# Reshaping a minibinder for ribonuclease VapC

The target, bacterial ribonuclease VapC: MSYLLDTNVCIKLLNNSNLAVTHRLALQQPGEIYLCTVVQFELYYGAYRSSQIESNLAILKRFFQQFAILHFSEKSAAIAGQIRAQLSALGTPIGPYDLQIAAIALANNLVLVTHNTTEFSRVPNLQIEDWEL

The starting design, an 86-residue minibinder: MNLEELKKKAKSKNFRLNFLLLVLAVISPIETDEQKENFDFLIKLFAEELGIEDVEEFKKFVLEQRKKGVDADEFIDLLVEFVEKQ

The two are predicted to dock like this:
């Protein structure tokens, strides 16, 4: 199983704020865990708006070096567009950044790790795990 | 011993990531019960990873570095020295 972490899971790791997440990550094999550039964007925003910009950027650089990083590719864009149209037609949209993360997971056959299972469960065919449980 | 020699002693395939998690636990505030539990887990994990038999001595070492307010690079150097003396 290979996994893509959402932004909130990364925050819990960086803050040491959830034992179950830390424990589960410590057991994974190298190369089984991915981040994506959308998650990087959200974490960079958090660092640049913090009171400790330089320190937090240095921590993020060390953190990102531990993972393979996936991009929002043309394949991901096509998948995101399809899902957005489907969910809009149902009146159940999801956030635009969450949509992009879900599309990256689908494009790469990854399990999305998230605690926001209510929102992400709307995405057809997306495999989800909640490591906070 | 340098970081690469520590890596060779490690049991986990995820040594670099687990090491980052320990460093974060050393330099970050511990304000909640969950953060305390996470810290204790990482201490036990790394004692096992590096074959440290005296877990309480290792915990005392880490707590002393936290009290001094060491940064990540300082902690790495001190951890290497601690392991070399085992």
């Amino acid at each position: 199983m290979s996994y893509l972490l959402d932004t909130n899971v990364c925050i819990k790791l960086l803050n040491n704020s959830n034992l179950a997440v830390t424990h589960r990550l410590a057991l994974q094999q190298p190369g089984e865990i991915y981040l994506c550039t959308v998650v990087q964007f959200e974490l960079y925003y958090g660092a640049y708006r913090s009171s400790q910009i330089e320190s937090n950027l240095a921590i993020l650089k060390r953190f990102f070096q531990q993972f393979a990083i996936l991009h929002f590719s043309e394949k991901s864009a096509a998948i995101a567009g399809q899902i957005r149209a489907q969910l809009s037609a149902l009146g159940t949209p999801i956030g635009p950044y969450d949509l992009q993360i879900a599309a990256i997971a689908l494009a790469n056959n990854l399990v999305l790790v998230t605690h926001n299972t209510t929102e992400f469960s709307r995405v057809p065919n997306l495999q989800i795990e909640d490591w906070e449980l | 011993m340098n970081l690469e020699e520590l890596k060779k002693k490690a049991k986990s395939k995820n040594f670099r990531l687990n090491f980052l998690l320990l460093v974060l636990a050393v330099i970050s505030p511990i304000e909640t019960d969950e953060q305390k539990e996470n810290f204790d887990f990482l201490i036990k994990l790394f004692a096992e990873e590096l074959g440290i038999e005296d877990v309480e001595e290792f915990k005392k070492f880490v707590l002393e570095q936290r009290k001094k307010g060491v940064d990540a690079d300082e902690f790495i150097d001190l951890l290497v020295e601690f392991v070399e003396k085992q």

The site spans two mostly helical stretches of the target, Leu13 to Pro30 and Ile59 to Phe67, the first including a polar loop of Asn16, Ser17 and Asn18. The binder faces them mainly with helices 2 and 3. All structures and changes in binding here are computed, not measured. Each step starts from the working design, the best one so far.

## L24I

Leu24, on binder helix 2, touches the target's Leu14 and Ile59 and has a backbone hydrogen bond to its Asn16. Is isoleucine an upgrade or a downgrade?

A predicted upgrade, and it is carried forward. Ile24 keeps both hydrophobic contacts but drops the hydrogen bond, while binder Asn38 gains one to target Asn16. Isoleucine's branching may fit this patch better.

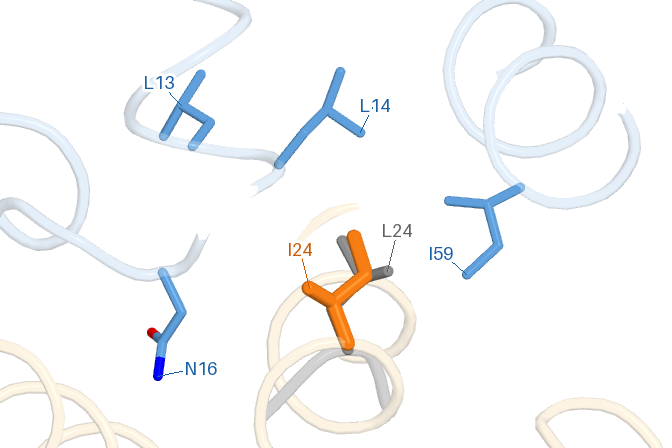
L24I with the old side chain in gray, the new in orange, and target Leu13, Leu14, Asn16 and Ile59 in blue. Dashes in these pictures mark polar contacts in a single prediction; a bond that most other predictions lack is treated as absent in the text.

## E34W

Glu34, on binder helix 3, only grazes the target from Asn16 to Leu19. Is tryptophan a good idea or a bad one for binding?

A bad one: predicted binding drops sharply. No reliable pose emerges, perhaps because the bulky ring cannot fit beside the polar loop.

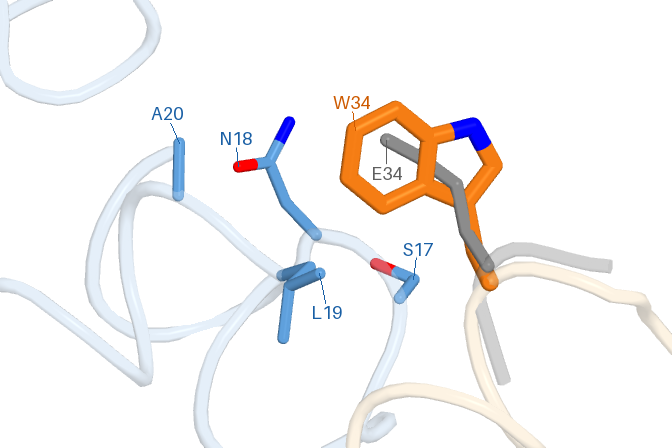
E34W beside target Ser17, Asn18, Leu19 and Ala20.

## F41V

Phe41, on binder helix 3, lies against the target's Leu19, Thr22, His23 and Ala26. How does predicted affinity change with valine?

It falls steeply, and the binder can no longer be placed with confidence. Valine is probably too small to cover the helical face that the ring spans.

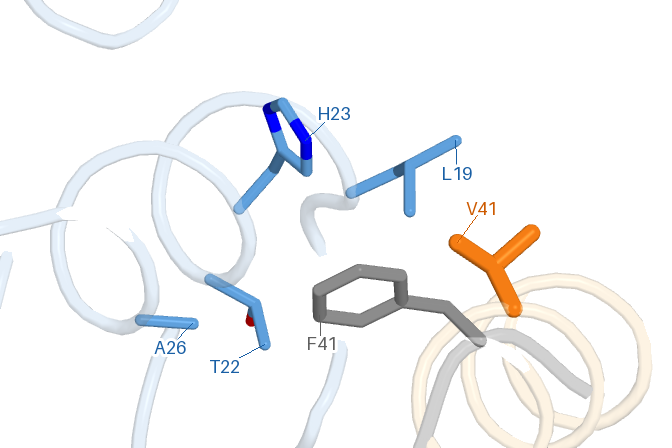
F41V with target Leu19, Thr22, His23 and Ala26.

## N18L + I24G

On binder helix 2, Asn18 touches target Ala26, and Ile24 touches target Leu14 and Ile59. Is a variant with leucine at 18 and glycine at 24 worth pursuing?

No, it is predicted to bind worse. Leu18 still meets Ala26, but Gly24 loses both hydrophobic partners and only brushes target Asn16. That loss is a plausible cause, though the step does not separate the substitutions.

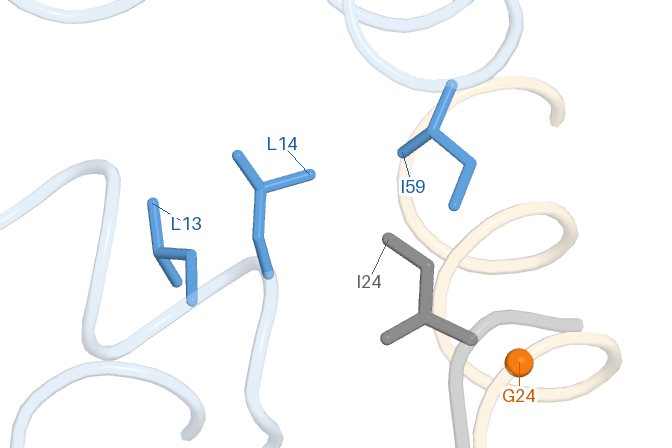
I24G with target Leu13, Leu14 and Ile59.

## L45M

Leu45, on binder helix 3, scarcely reaches target Ala26. With methionine there, would the binder hold on more firmly?

No, less firmly, by the prediction. Met45 does settle against Ala26, while the hydrogen bond from binder Asn38 moves to the backbone of target Asn16. These contacts do not clearly explain the decline.

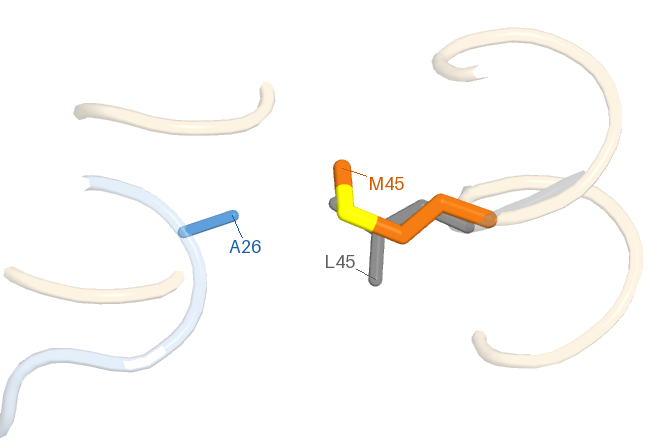
L45M beside target Ala26.

## N38L

Asn38, on binder helix 3, touches the target's Asn16 and Thr22 and hydrogen-bonds to both. If it became leucine, would binding suffer?

Yes, predicted binding would suffer badly. No dependable pose is found. Leucine cannot make those hydrogen bonds, but its shape may also be a poor match for the space.

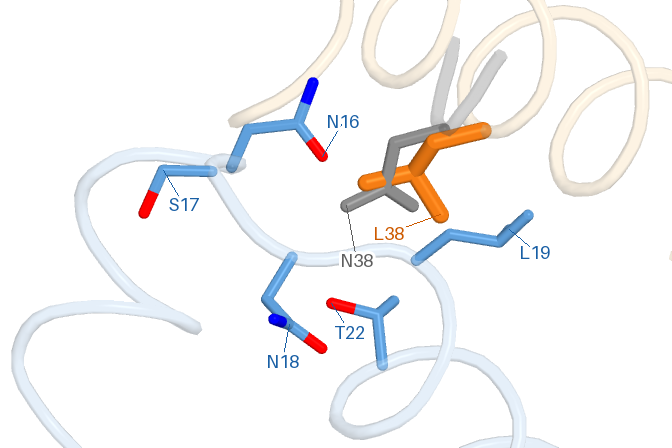
N38L with target Asn16, Ser17, Asn18, Leu19 and Thr22.

## F41H + I76W

Binder Phe41 covers target Leu19, Thr22, His23 and Ala26, while Ile76, on binder helix 5, just grazes target Arg62. Is histidine at 41 with tryptophan at 76 an upgrade or a downgrade?

A large predicted downgrade, with no trustworthy pose. A smaller, more polar ring at 41 could be responsible, as could the added bulk at 76.

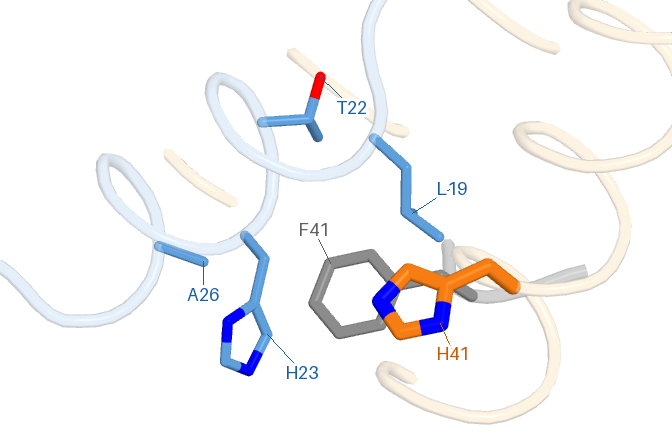
F41H with target Leu19, Thr22, His23 and Ala26.

## N38V

In the working design, Asn38 still touches and hydrogen-bonds to target Asn16 and Thr22. Valine here: good idea or bad?

Good idea; predicted affinity rises, and N38V joins L24I in the working design. Val38 nestles against target Asn16, Leu19 and Thr22. Binder Leu21 gains a backbone hydrogen bond to target Asn16, though the salt bridge from binder Asp73 to target Arg62 is among the contacts lost. Since leucine fares so poorly, the likely advantage is valine's compact shape rather than hydrophobicity alone.

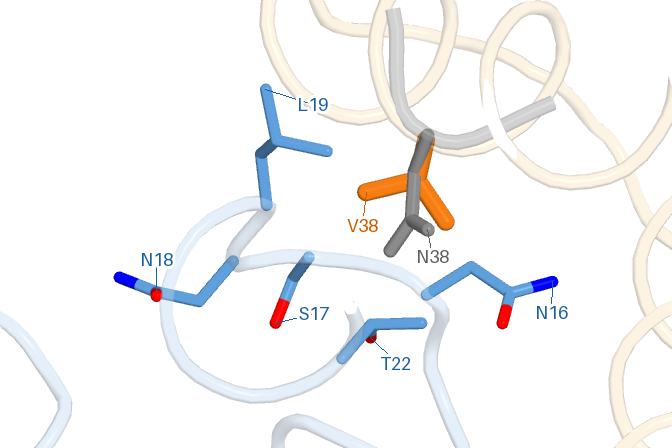
N38V with target Asn16, Ser17, Asn18, Leu19 and Thr22.

## E34L

Binder Glu34 now rests against target Ser17 and Asn18 and hydrogen-bonds to the backbone of target Leu19. What does leucine do to predicted affinity?

It lowers it greatly. Leu34 only skims target Asn16 and Ser17. A hydrocarbon side chain cannot accept a hydrogen bond from the backbone, which probably accounts for much of the loss.

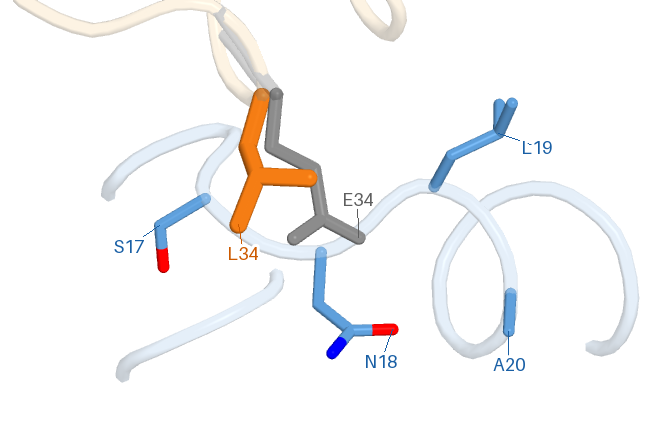
E34L beside target Ser17, Asn18, Leu19 and Ala20.

## E34D

Aspartate has the same charge as binder Glu34, which reaches target Ser17, Asn18 and the Leu19 backbone. Is this substitution worth pursuing?

No, it is expected to bind worse, though the drop is smaller than with leucine. Asp34 loses the hydrogen bond and hardly meets target Asn16 and Ser17. It is one carbon shorter, suggesting that reach matters as well as charge.

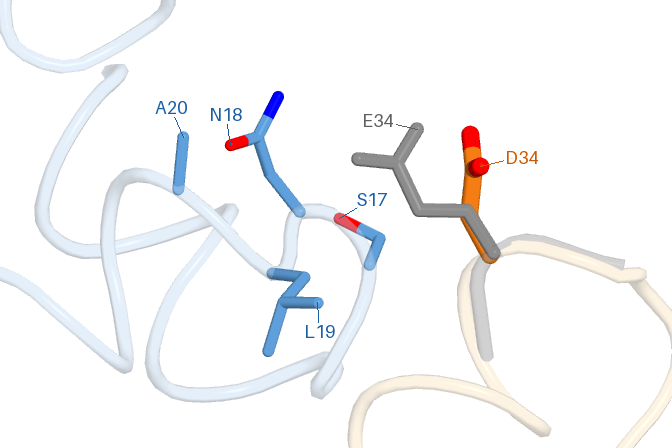
E34D beside target Ser17, Asn18, Leu19 and Ala20.

## L17E

Leu17, on binder helix 2, sits among the target's Leu25, Phe63, Gln66 and Phe67. Would glutamate give a firmer hold?

No, the modelled hold is weaker. Glu17 finds no lasting contact and the binder shifts, bringing its Phe15 against target Leu25 and Gln66 while its Leu21 loses target Leu13 and Asn16. The cost of burying a charge in this largely hydrophobic patch likely drives the move.

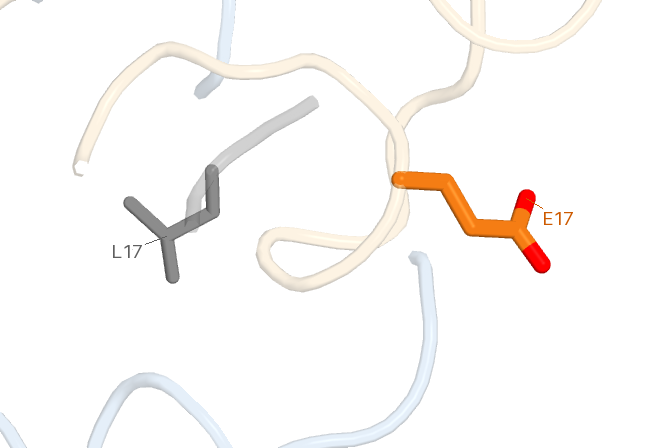
L17E, with the old binder laid onto the new pose and no target residue close enough to be drawn.

## R16V

Arg16, on binder helix 2, makes only glancing contact with target Gln66. Would binding suffer with valine in its place?

Yes, computed binding would suffer. Val16 sits against Gln66, and binder Lys13 and Asn14 gain contact with target Pro30, so the contacts leave this result unexplained.

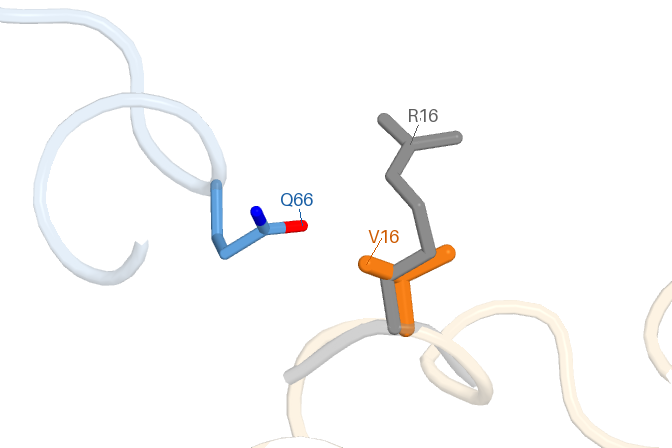
R16V beside target Gln66.

## Q35S

Gln35, on binder helix 3, hydrogen-bonds to the backbone of target Asn15 and leans on target Ser17. Is serine an upgrade or a downgrade?

A steep downgrade in predicted binding. Ser35 loses both contacts and merely brushes target Asn16, and binder Leu21 loses its backbone hydrogen bond. Serine is polar too, but apparently too short to bridge the gap.

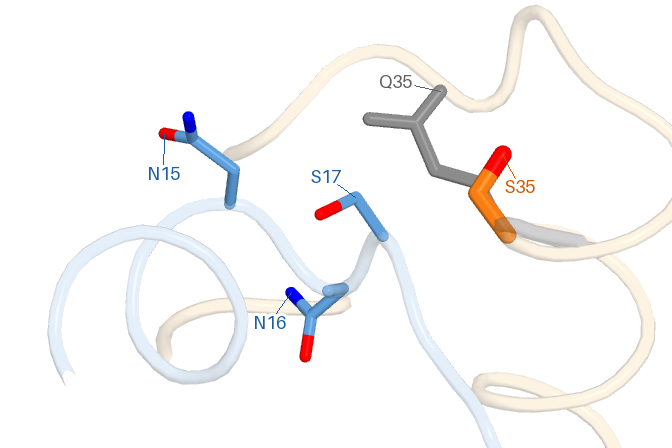
Q35S with target Asn15, Asn16 and Ser17.

## N14K + N18L

On binder helix 2, Asn14 lightly brushes target Leu25, Ala26 and Gln29, and Asn18 touches target Ala26. Are lysine at 14 and leucine at 18 a good idea or a bad one?

A good one: predicted affinity rises, and both enter the working design. Lys14 lies against target Ala26 and hydrogen-bonds to the backbone there and at Gln28. Leu18 contacts target Leu25 as well as Ala26. Lysine's reach toward backbone carbonyls and leucine's nonpolar surface may both help, but neither is tested alone.

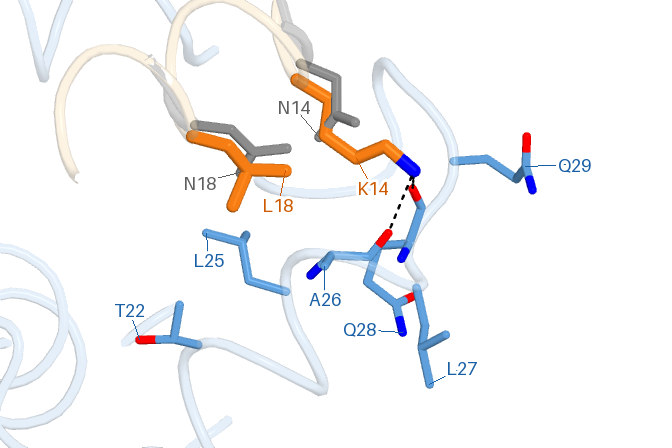
N14K + N18L with target Thr22 and Leu25 through Gln29.

## F41K

Binder Phe41 still spans target Leu19, Thr22, His23 and Ala26. How does predicted affinity respond to lysine?

It falls a long way. Lys41 keeps only Leu19 and His23, and binder Lys14, Leu18 and Ile24 each lose a contact too. A slender, charged chain seems a poor replacement for a broad, nonpolar ring.

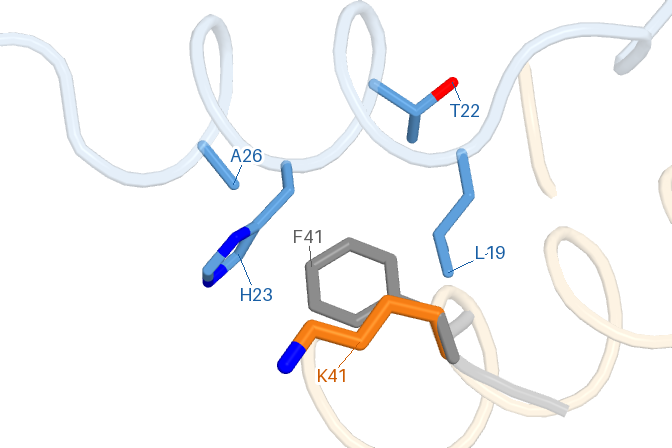
F41K with target Leu19, Thr22, His23 and Ala26.

## L17F + Q35I

Binder Leu17 meets target Leu25, Phe63, Gln66 and Phe67, while binder Gln35 engages target Ser17 and the Asn15 backbone. Is phenylalanine at 17 with isoleucine at 35 worth pursuing?

No, it is predicted to bind far worse, and its pose is uncertain. Isoleucine cannot form glutamine's hydrogen bond, and phenylalanine may crowd its patch. Either or both could be the cause.

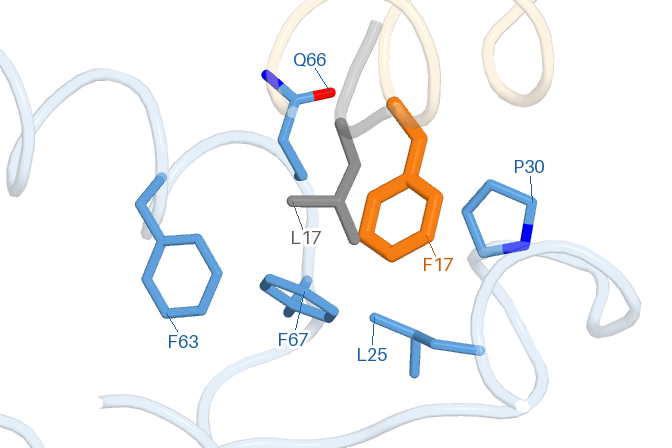
L17F with target Leu25, Pro30, Phe63, Gln66 and Phe67.

## K14H

Binder Lys14 touches target Ala26 and hydrogen-bonds to the backbone there and at Gln28. With histidine, would the binder hold on more firmly?

No, it is predicted to hold about as firmly as before, so lysine stays. His14 bonds to the target backbone at Leu25 and Gln28 and touches Ala26 and Pro30. One hydrogen-bond donor appears able to stand in for the other.

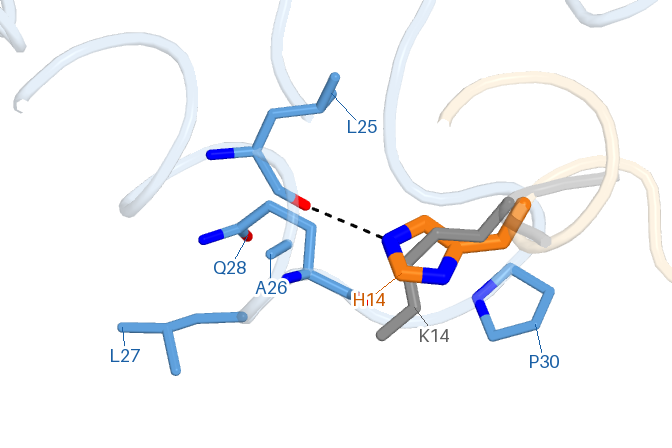
K14H with target Leu25, Ala26, Leu27, Gln28 and Pro30.

## Which design comes out ahead?

The best design is L24I + N38V + N14K + N18L. It is predicted to bind far better than the start, with a confidently modelled interface.

Its sequence: MNLEELKKKAKSKKFRLLFLLLVIAVISPIETDEQKEVFDFLIKLFAEELGIEDVEEFKKFVLEQRKKGVDADEFIDLLVEFVEKQ

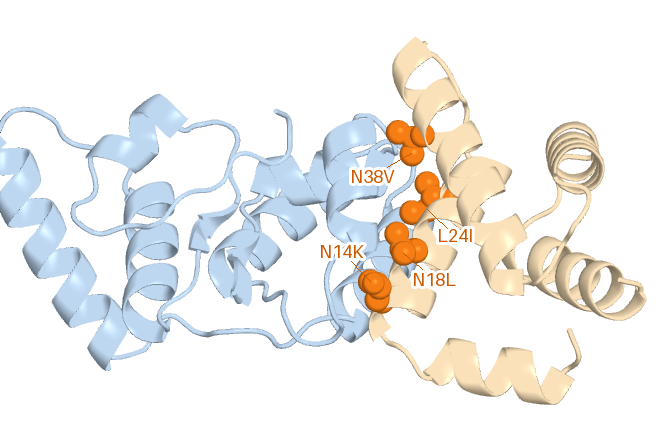
The whole final complex, with the target in pale blue, the binder in pale orange, and side chains that differ from the start as orange spheres.

## What does this target want from a binder?

On binder helix 2, the predictions favor aliphatic side chains: Leu17 against the target's Leu25, Phe63 and Phe67, and Ile24 against its Leu14 and Ile59. Binder Leu20 and Leu21 extend this surface, though neither is varied. Lys14 and Leu18 are favored as a pair, with histidine about as good at 14 for bonding to the target backbone. Arginine is preferred to valine at 16, and in the final model it hydrogen-bonds to target Gln66.

On binder helix 3, they favor long polar side chains, Glu34 and Gln35, which can reach the backbone on either side of the target's polar loop. Further along, they prefer a compact valine at 38 and the broad ring of Phe41 over the target helix from Leu19 to Ala26.

They argue against an acidic residue at binder position 17, shorter or nonpolar replacements at 34 and 35, leucine at 38, small or charged residues at 41, and probably glycine at 24. Extra contact alone is a poor guide: Met45 and Val16 each sit more snugly against the target, yet both lower predicted binding.